Biochemist: The residue that catches my eye on this target is a proline, sitting just where a strand gives way to a loop and exposed enough for a binder to lean on. The target is V-type ATP synthase subunit F from an unclassified member of the Candidatus Altiarchaeales, and the binder is a small two-helix protein.

Target sequence: MAKLYVIGDLLTIRGLELAGVKESYIANRADALQIFEEVLQKTGEEDIIAVGHSVFDEVKEKIKKADRIVVEIPDITGAGEDKTSALIKSAVGRDVGM

Starting binder: MSKLIKKLLKTAKEFRKDNKARRKIQYNIQKAIYKYAKAAASGSKDSEKEAEKLLKIIKKLAKEFKKLSIKIQKKWKKLEKLAKEIKKAKQ

The predicted pose of the binder on its target:
Amino acid sequence: MAKLYVIGDLLTIRGLELAGVKESYIANRADALQIFEEVLQKTGEEDIIAVGHSVFDEVKEKIKKADRIVVEIPDITGAGEDKTSALIKSAVGRDVGM
Amino acid sequence: MSKLIKKLLKTAKEFRKDNKARRKIQYNIQKAIYKYAKAAASGSKDSEKEAEKLLKIIKKLAKEFKKLSIKIQKKWKKLEKLAKEIKKAKQ
């Protein structure tokens, strides 16, 4: 039976453990690769490994080589509306209604 | 000039709309993970089938998030190009 394994930072994992996730692993940037490798040894090709955004970059090269379904738990960034406003002001100036 | 400005503003509106849609996908992924955790903790056969369904939903949403992120990046590059063209036209 396929299972979900979750690797992430302390805050993310504690929240998921309270929700009932059984296969969760706390990682930081220094140990994320080692923990990912340990999870690879416990999983098969049908399992899904979710990796938190905060540590995803540390394991992405190993993901390319792994025969596993790995998904990133995305993080919401504030990039958007303010970024376009600054670009528009830079290009058009402070004319009307822009 | 006015055509370039109209195109910039339209593309900026679309970029902001796409970002709002991406935030909704993020919330839906988080909710699906919590629902999966509840179903997996129950231990019944009906709950296991629900957990399998939720794993498929999580995977689909993660793919949609990635595709939308690529689309958003392309629109930002278009915005930067339009902004440069407008600056040139003002000189």

Structural biologist: That is the target's Pro74. In the starting model, the binder's Gln26, Ile29 and Phe65 all rest against it. Nearby lie the target's hydrophobic strand residues Val71 and Ile73, then a loop running through Gly80 to the acidic pair Glu81 and Asp82. Further along, a helix offers Thr84, Leu87, Ile88 and Ala91. One caution: the structures and the changes in binding are all computed by a model that scores predicted interfaces, not measured.

Biochemist: Start with helix 1, beside that acidic loop. The first swap is Asn19Phe. What happens when a small polar side chain becomes a large aromatic one?

Structural biologist: It scores far above the starting design, so it becomes the baseline. Asn19 only grazes the target's Ala79, whereas Phe19 lies against the target's Gly80, Glu81 and Asp82. The likely gain is the broad surface of the ring covering a stretch of loop that asparagine leaves open. Nearby, the binder's Arg16 and Arg23 also pick up hydrogen bonds, to the target's Ser85 and the backbone of Gly80.

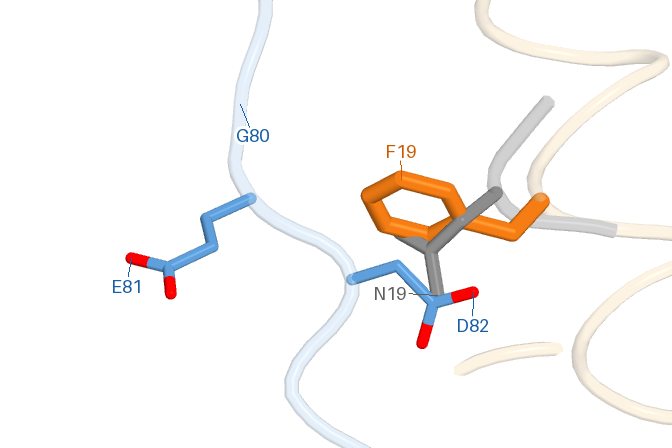
Asn19Phe in close-up, with the old side chain in gray, the new one in orange and the target's Gly80, Glu81 and Asp82 in blue. Here and below, any dashes link polar atoms that lie close in one sampled model; the discussion ignores those that don't recur across predictions.

Biochemist: Next is Ile33Arg, further along helix 1, where the isoleucine faces the target's Leu4 and Ile73. Can a long charged side chain live there?

Structural biologist: Predicted binding is greatly reduced, and the baseline stays. Ile33 sits against two greasy target residues, while the model cannot settle on a position for Arg33. A plausible reason is that a positive charge finds no partner among such hydrophobic neighbors.

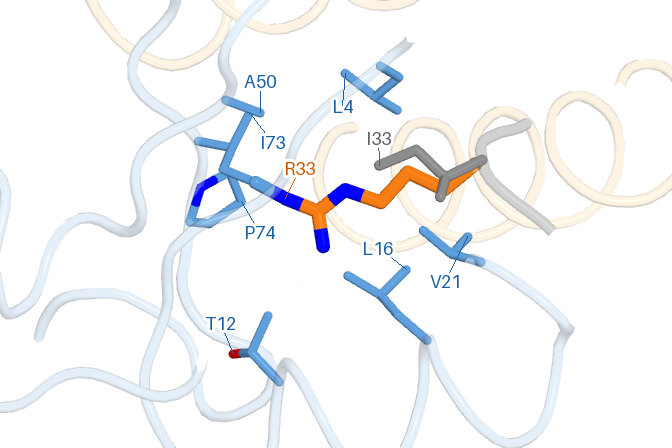
Ile33Arg in close-up, with the target's Leu4, Thr12, Leu16, Val21, Ala50, Ile73 and Pro74.

Biochemist: The following round moves to helix 2 and pairs two swaps, Ala62Arg + Ile86Met. Ala62 touches the target's Val71, and Ile86 touches its Ala91.

Structural biologist: The pair scores far below the baseline, which is kept. Neither new side chain can be placed reliably, so both original contacts are in doubt. Arginine's bulk and charge may suit the spot beside Val71 poorly, but the swaps came together and the blame cannot be divided.

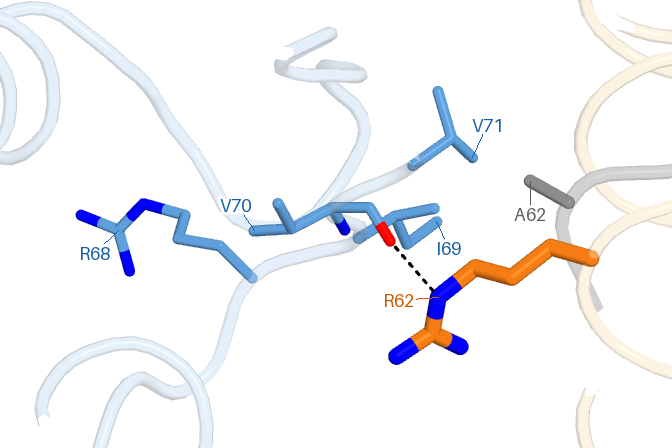
Ala62Arg in close-up, with the target's Arg68, Ile69, Val70 and Val71.

Biochemist: Now a subtle one on helix 2: Ile58Val, which trims a side chain resting on the target's Ile48.

Structural biologist: Predicted affinity decreases, and the baseline is unchanged. Valine still meets Ile48, so the contact survives in kind. Being smaller, it probably fills the space less fully.

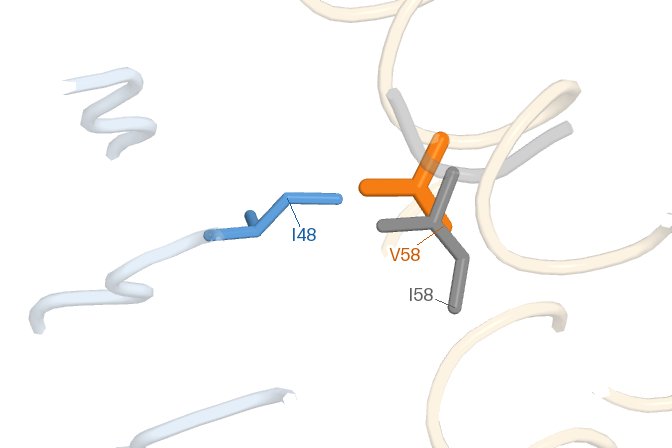
Ile58Val in close-up, with the target's Ile48.

Biochemist: Back to helix 1 for Ile29Met. Both side chains are hydrophobic, and this one lies by the target's Val71. Does shape matter?

Structural biologist: The swap is expected to reduce affinity by a large margin, so it is dropped. Met29 still rests on Val71, and that contact alone does not explain the fall. Elsewhere the picture is mixed: Arg16 gains a salt bridge with the target's Asp82, but Gln26 loses its hydrogen bond to the backbone of Ala79 and Tyr27 comes away from Pro74.

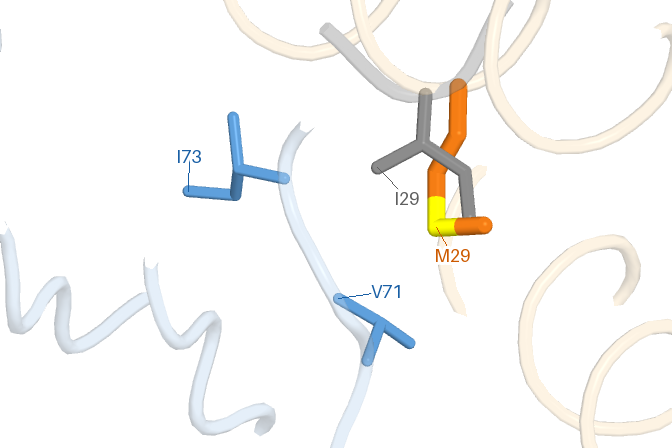
Ile29Met in close-up, with the target's Val71 and Ile73.

Biochemist: Then a double on helix 1, Gln26Met + Lys38Glu. Gln26 hydrogen-bonds to the backbone of the target's Glu72 and Ala79 and leans on Pro74, while Lys38 sits at the edge near Ala19.

Structural biologist: This pair scores above the baseline and replaces it. Met26 gives up the hydrogen bonds but lies across the target's Glu72, Ile73, Pro74 and Ala79. A flexible hydrophobic chain plausibly suits that mostly nonpolar patch. Residue 38 has only a slight contact with Ala19 before and after, yet nothing here separates its effect from that of Met26.

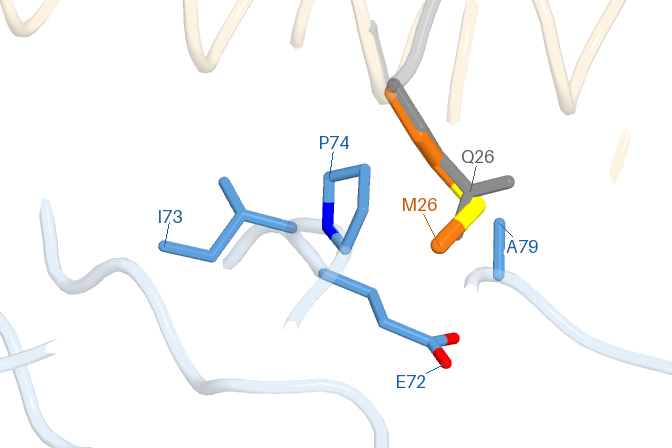
Gln26Met in close-up, with the target's Glu72, Ile73, Pro74 and Ala79.

Biochemist: With both of those carried forward, the next swap is Leu8Ile, near the start of helix 1 against the target's Ile88.

Structural biologist: Predicted binding is essentially unchanged, so the baseline stays. Either side chain covers Ile88, as one might expect from two hydrophobic residues of equal size. Lys90 loses a hydrogen bond to the backbone of the target's Ala91, without a visible penalty.

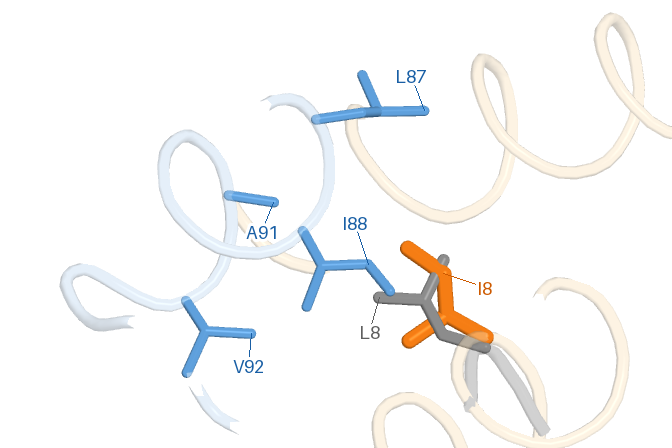
Leu8Ile in close-up, with the target's Leu87, Ile88, Ala91 and Val92.

Biochemist: Lys13Arg keeps the positive charge on helix 1. Its neighbor is the target's Met98, at the chain's end.

Structural biologist: It scores level with the baseline, which is retained. Lys13 brushes Met98 at most, and Arg13 makes no lasting contact. With so little at stake on either side, a flat result is unsurprising.

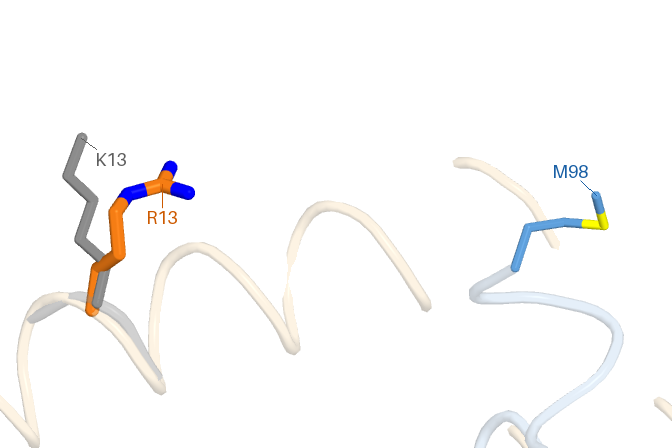
Lys13Arg in close-up, with the target's Met98.

Biochemist: On helix 2, Phe65Gln exchanges an aromatic ring for a polar chain. The ring lies on the target's Phe56, Val71 and Glu72.

Structural biologist: Predicted binding is improved, and the swap joins the baseline. Gln65 leaves Phe56 and Val71 but hydrogen-bonds to the backbone of Glu72. The binder's Arg22 also forms a salt bridge with Glu72. These polar contacts may more than repay the lost hydrophobic ones.

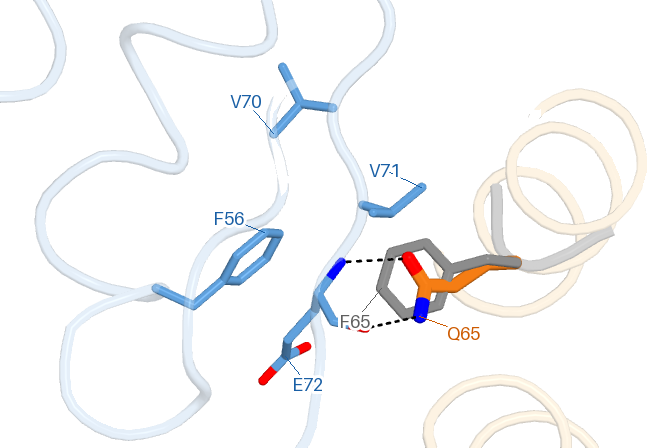
Phe65Gln in close-up, with the target's Phe56, Val70, Val71 and Glu72.

Biochemist: Ala12Ser, on helix 1, adds one hydroxyl beside the target's Thr84. Does it help?

Structural biologist: There is no real change in predicted affinity, so the baseline stands. Ser12 touches Thr84 and Ile88 only lightly, where Ala12 sits more firmly on Thr84. The hydroxyl gains no hydrogen bond to the target, which may be why it brings no benefit.

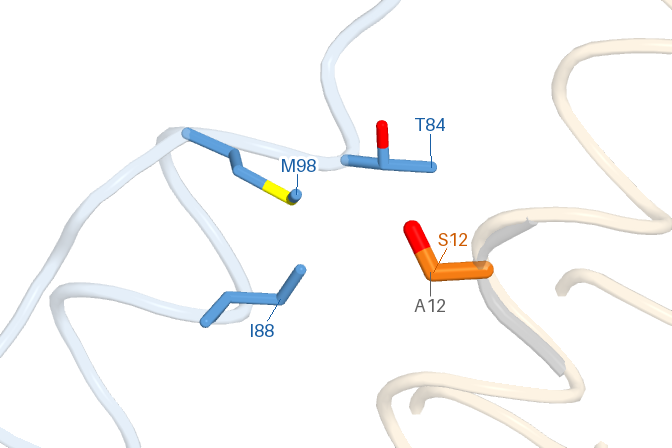
Ala12Ser in close-up, with the target's Thr84, Ile88 and Met98.

Biochemist: Near the end of helix 2, Lys87Ile removes a charge that hydrogen-bonds to the target's Ser90.

Structural biologist: The score holds about even, and the baseline is kept. Ile87 loses the bond to Ser90 but still rests on Ala91. Hydrophobic contact perhaps makes up for the lost polar one. Arg16's salt bridge with Asp82 also disappears in this model, so the balance is not fully explained.

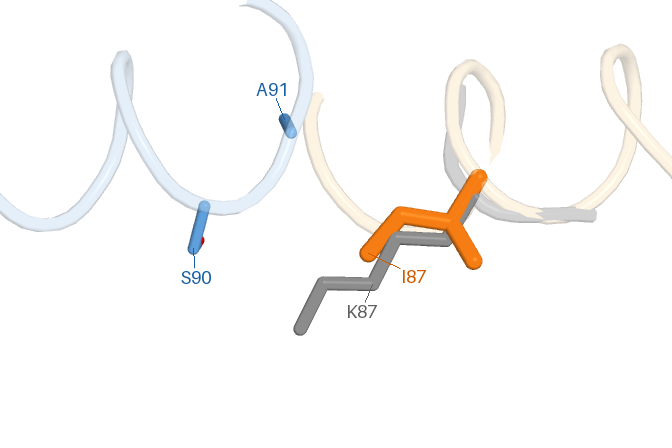
Lys87Ile in close-up, with the target's Ser90 and Ala91.

Biochemist: What of Leu55Ile, on helix 2 by the target's Ala2?

Structural biologist: Predicted binding is unchanged, and so is the baseline. Leu55 rests on Ala2, while Ile55 turns up against Ile48 instead. One hydrophobic contact seems to stand in for another.

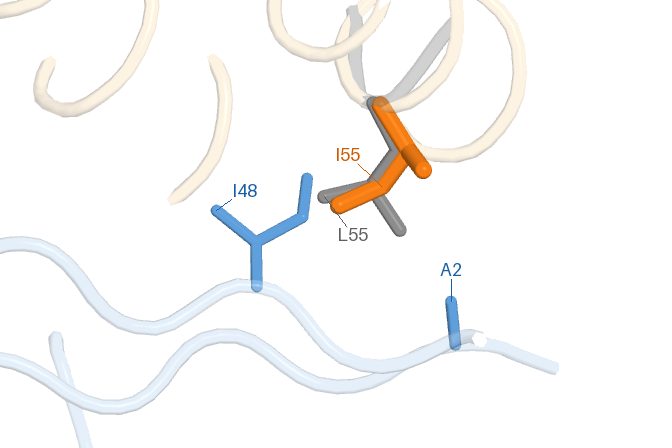
Leu55Ile in close-up, with the target's Ala2 and Ile48.

Biochemist: Ala37Gly strips helix 1 of a methyl group that nestles against the target's Ala19, Gly20 and Val21.

Structural biologist: It matches the baseline without displacing it. Gly37 has only faint contact with those three residues, as expected with no side chain. The binder's Ile33 gains contacts with Leu16 and Ile73, and the backbone of Glu38 hydrogen-bonds to that of Ala19, which may offset the loss.

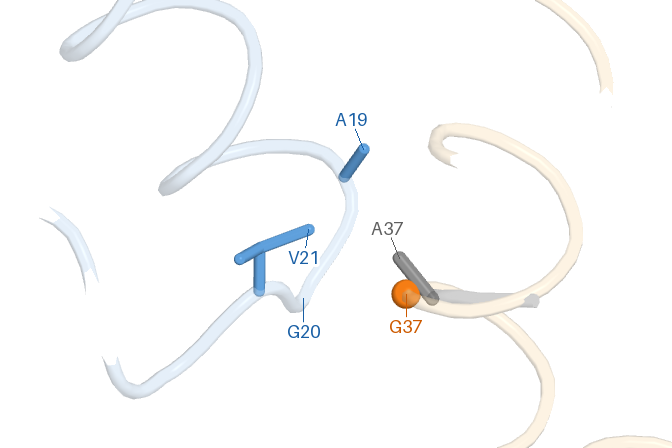
Ala37Gly in close-up, with the target's Ala19, Gly20 and Val21.

Biochemist: Another double: Ile33Val on helix 1 + Ala62Val on helix 2. One side chain shrinks and the other grows.

Structural biologist: Together they score far below the baseline, which remains. Val33 still meets the target's Leu4, and Val62 gains firmer contact with Ile69 and Val71, so the local contacts do not account for the drop. Arg16 does lose its salt bridge with Asp82, but which swap does the harm is unresolved.

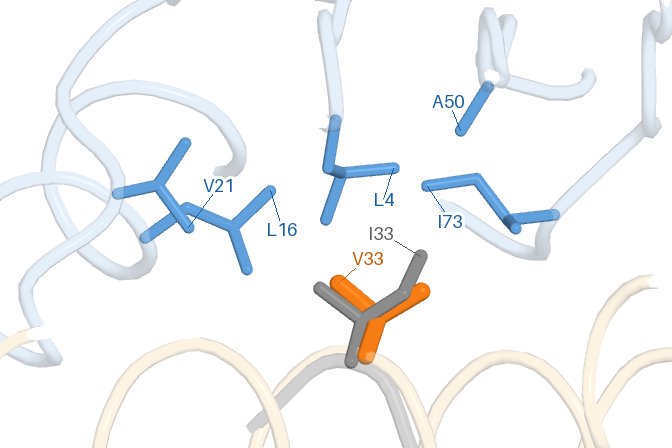
Ile33Val in close-up, with the target's Leu4, Leu16, Val21, Ala50 and Ile73.

Biochemist: The next round returns to the acidic loop with Phe19Lys + Ala37Gly. Could lysine pair with the target's Glu81 or Asp82?

Structural biologist: The pair is expected to reduce affinity, and the baseline stays. Lys19 makes no stable contact with the target, so the hoped-for charge pairing does not appear. Since Ala37Gly alone is neutral against this same baseline, the loss most likely comes from giving up the ring at 19.

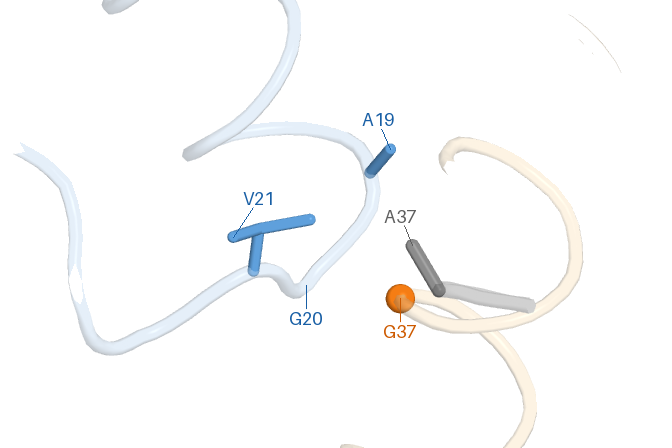
Ala37Gly in close-up, as modelled alongside Phe19Lys, with the target's Ala19, Gly20 and Val21.

Biochemist: Glu48Gln, early in helix 2, removes a negative charge. Does the target notice?

Structural biologist: Hardly: predicted affinity stays about the same, and the baseline is kept. Neither side chain has a steady contact with the target, which fits the flat result.

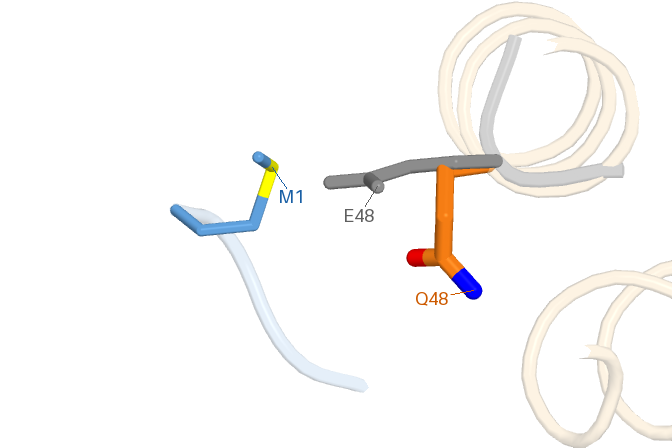
Glu48Gln in close-up, with the target's Met1.

Biochemist: Arg23Glu is bolder, reversing a charge on helix 1 beside the target's Ala79.

Structural biologist: Even so, it scores level with the baseline, which stays. Arg23 and Glu23 both rest on Ala79. That neighbor is uncharged, so the sign of the charge may matter little here.

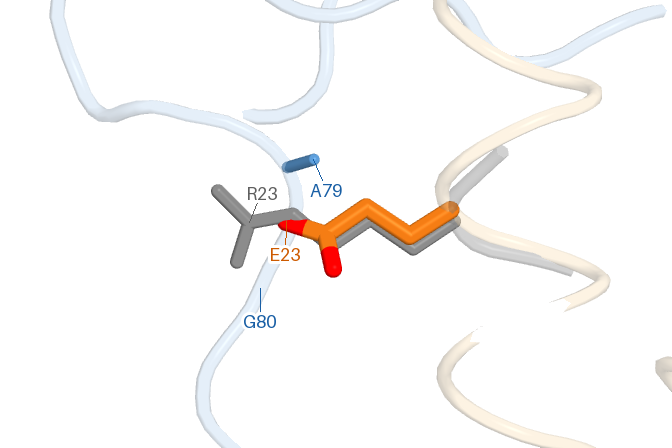
Arg23Glu in close-up, with the target's Ala79 and Gly80.

Biochemist: And Glu52Arg, another charge reversal, on helix 2 near the target's Met1?

Structural biologist: Predicted binding is again unchanged, and the baseline holds. Both side chains graze Met1 and little more, so this edge position probably contributes little.

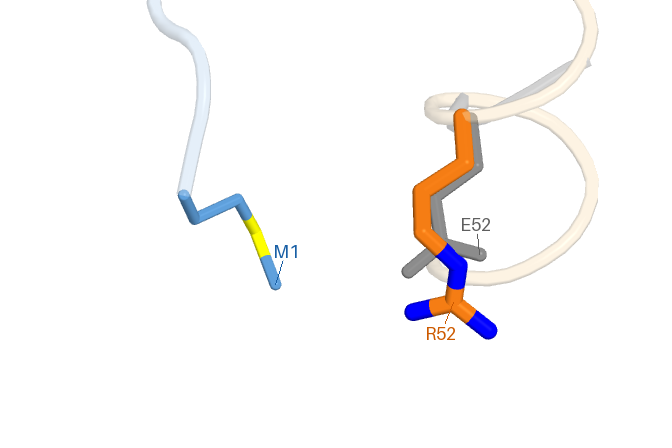
Glu52Arg in close-up, with the target's Met1.

Biochemist: That was the last round. Which design comes out on top?

Structural biologist: The one carrying Asn19Phe + Gln26Met + Lys38Glu + Phe65Gln, which scores far above the starting design.

Final design: MSKLIKKLLKTAKEFRKDFKARRKIMYNIQKAIYKYAEAAASGSKDSEKEAEKLLKIIKKLAKEQKKLSIKIQKKWKKLEKLAKEIKKAKQ

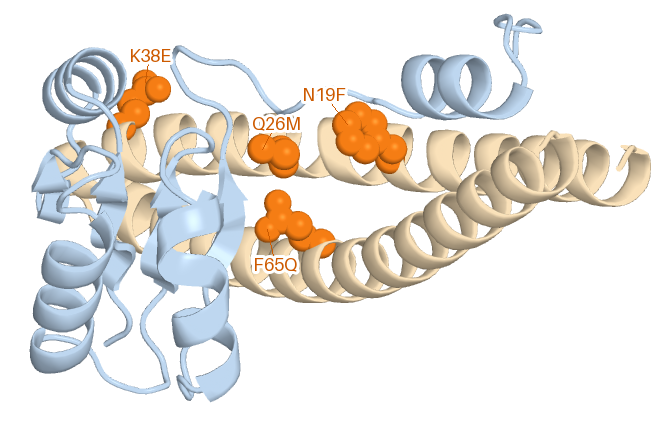
The whole final complex, with the target in pale blue, the binder in pale orange and the side chains that differ from the start as orange spheres.

Biochemist: So what does this target want from a binder?

Structural biologist: The predictions favor an aromatic side chain at binder position 19, spread over the target's Glu81 and Asp82; asparagine and lysine both do worse there. Around Pro74 they favor methionine at 26, though it arrived with Lys38Glu and shares the credit. At 65, glutamine's hydrogen bond to the backbone of Glu72 outscores a phenylalanine ring.

Biochemist: And what should a designer leave alone, or avoid?

Structural biologist: Keep isoleucine at 29 and 58, since even close hydrophobic substitutes lower the score. Keep it at 33 too: arginine is strongly disfavored there, while the case against valine is clouded by its partner swap. Leave alanine at 62 as a precaution, because both replacements were tested only in pairs. Positions 8, 12, 13, 23, 37, 48, 52, 55 and 87 tolerate the single swaps tried, so they offer freedom rather than predicted gains. Above all, avoid putting a charge against the greasy strand, and don't assume that a lysine near acidic residues will find them.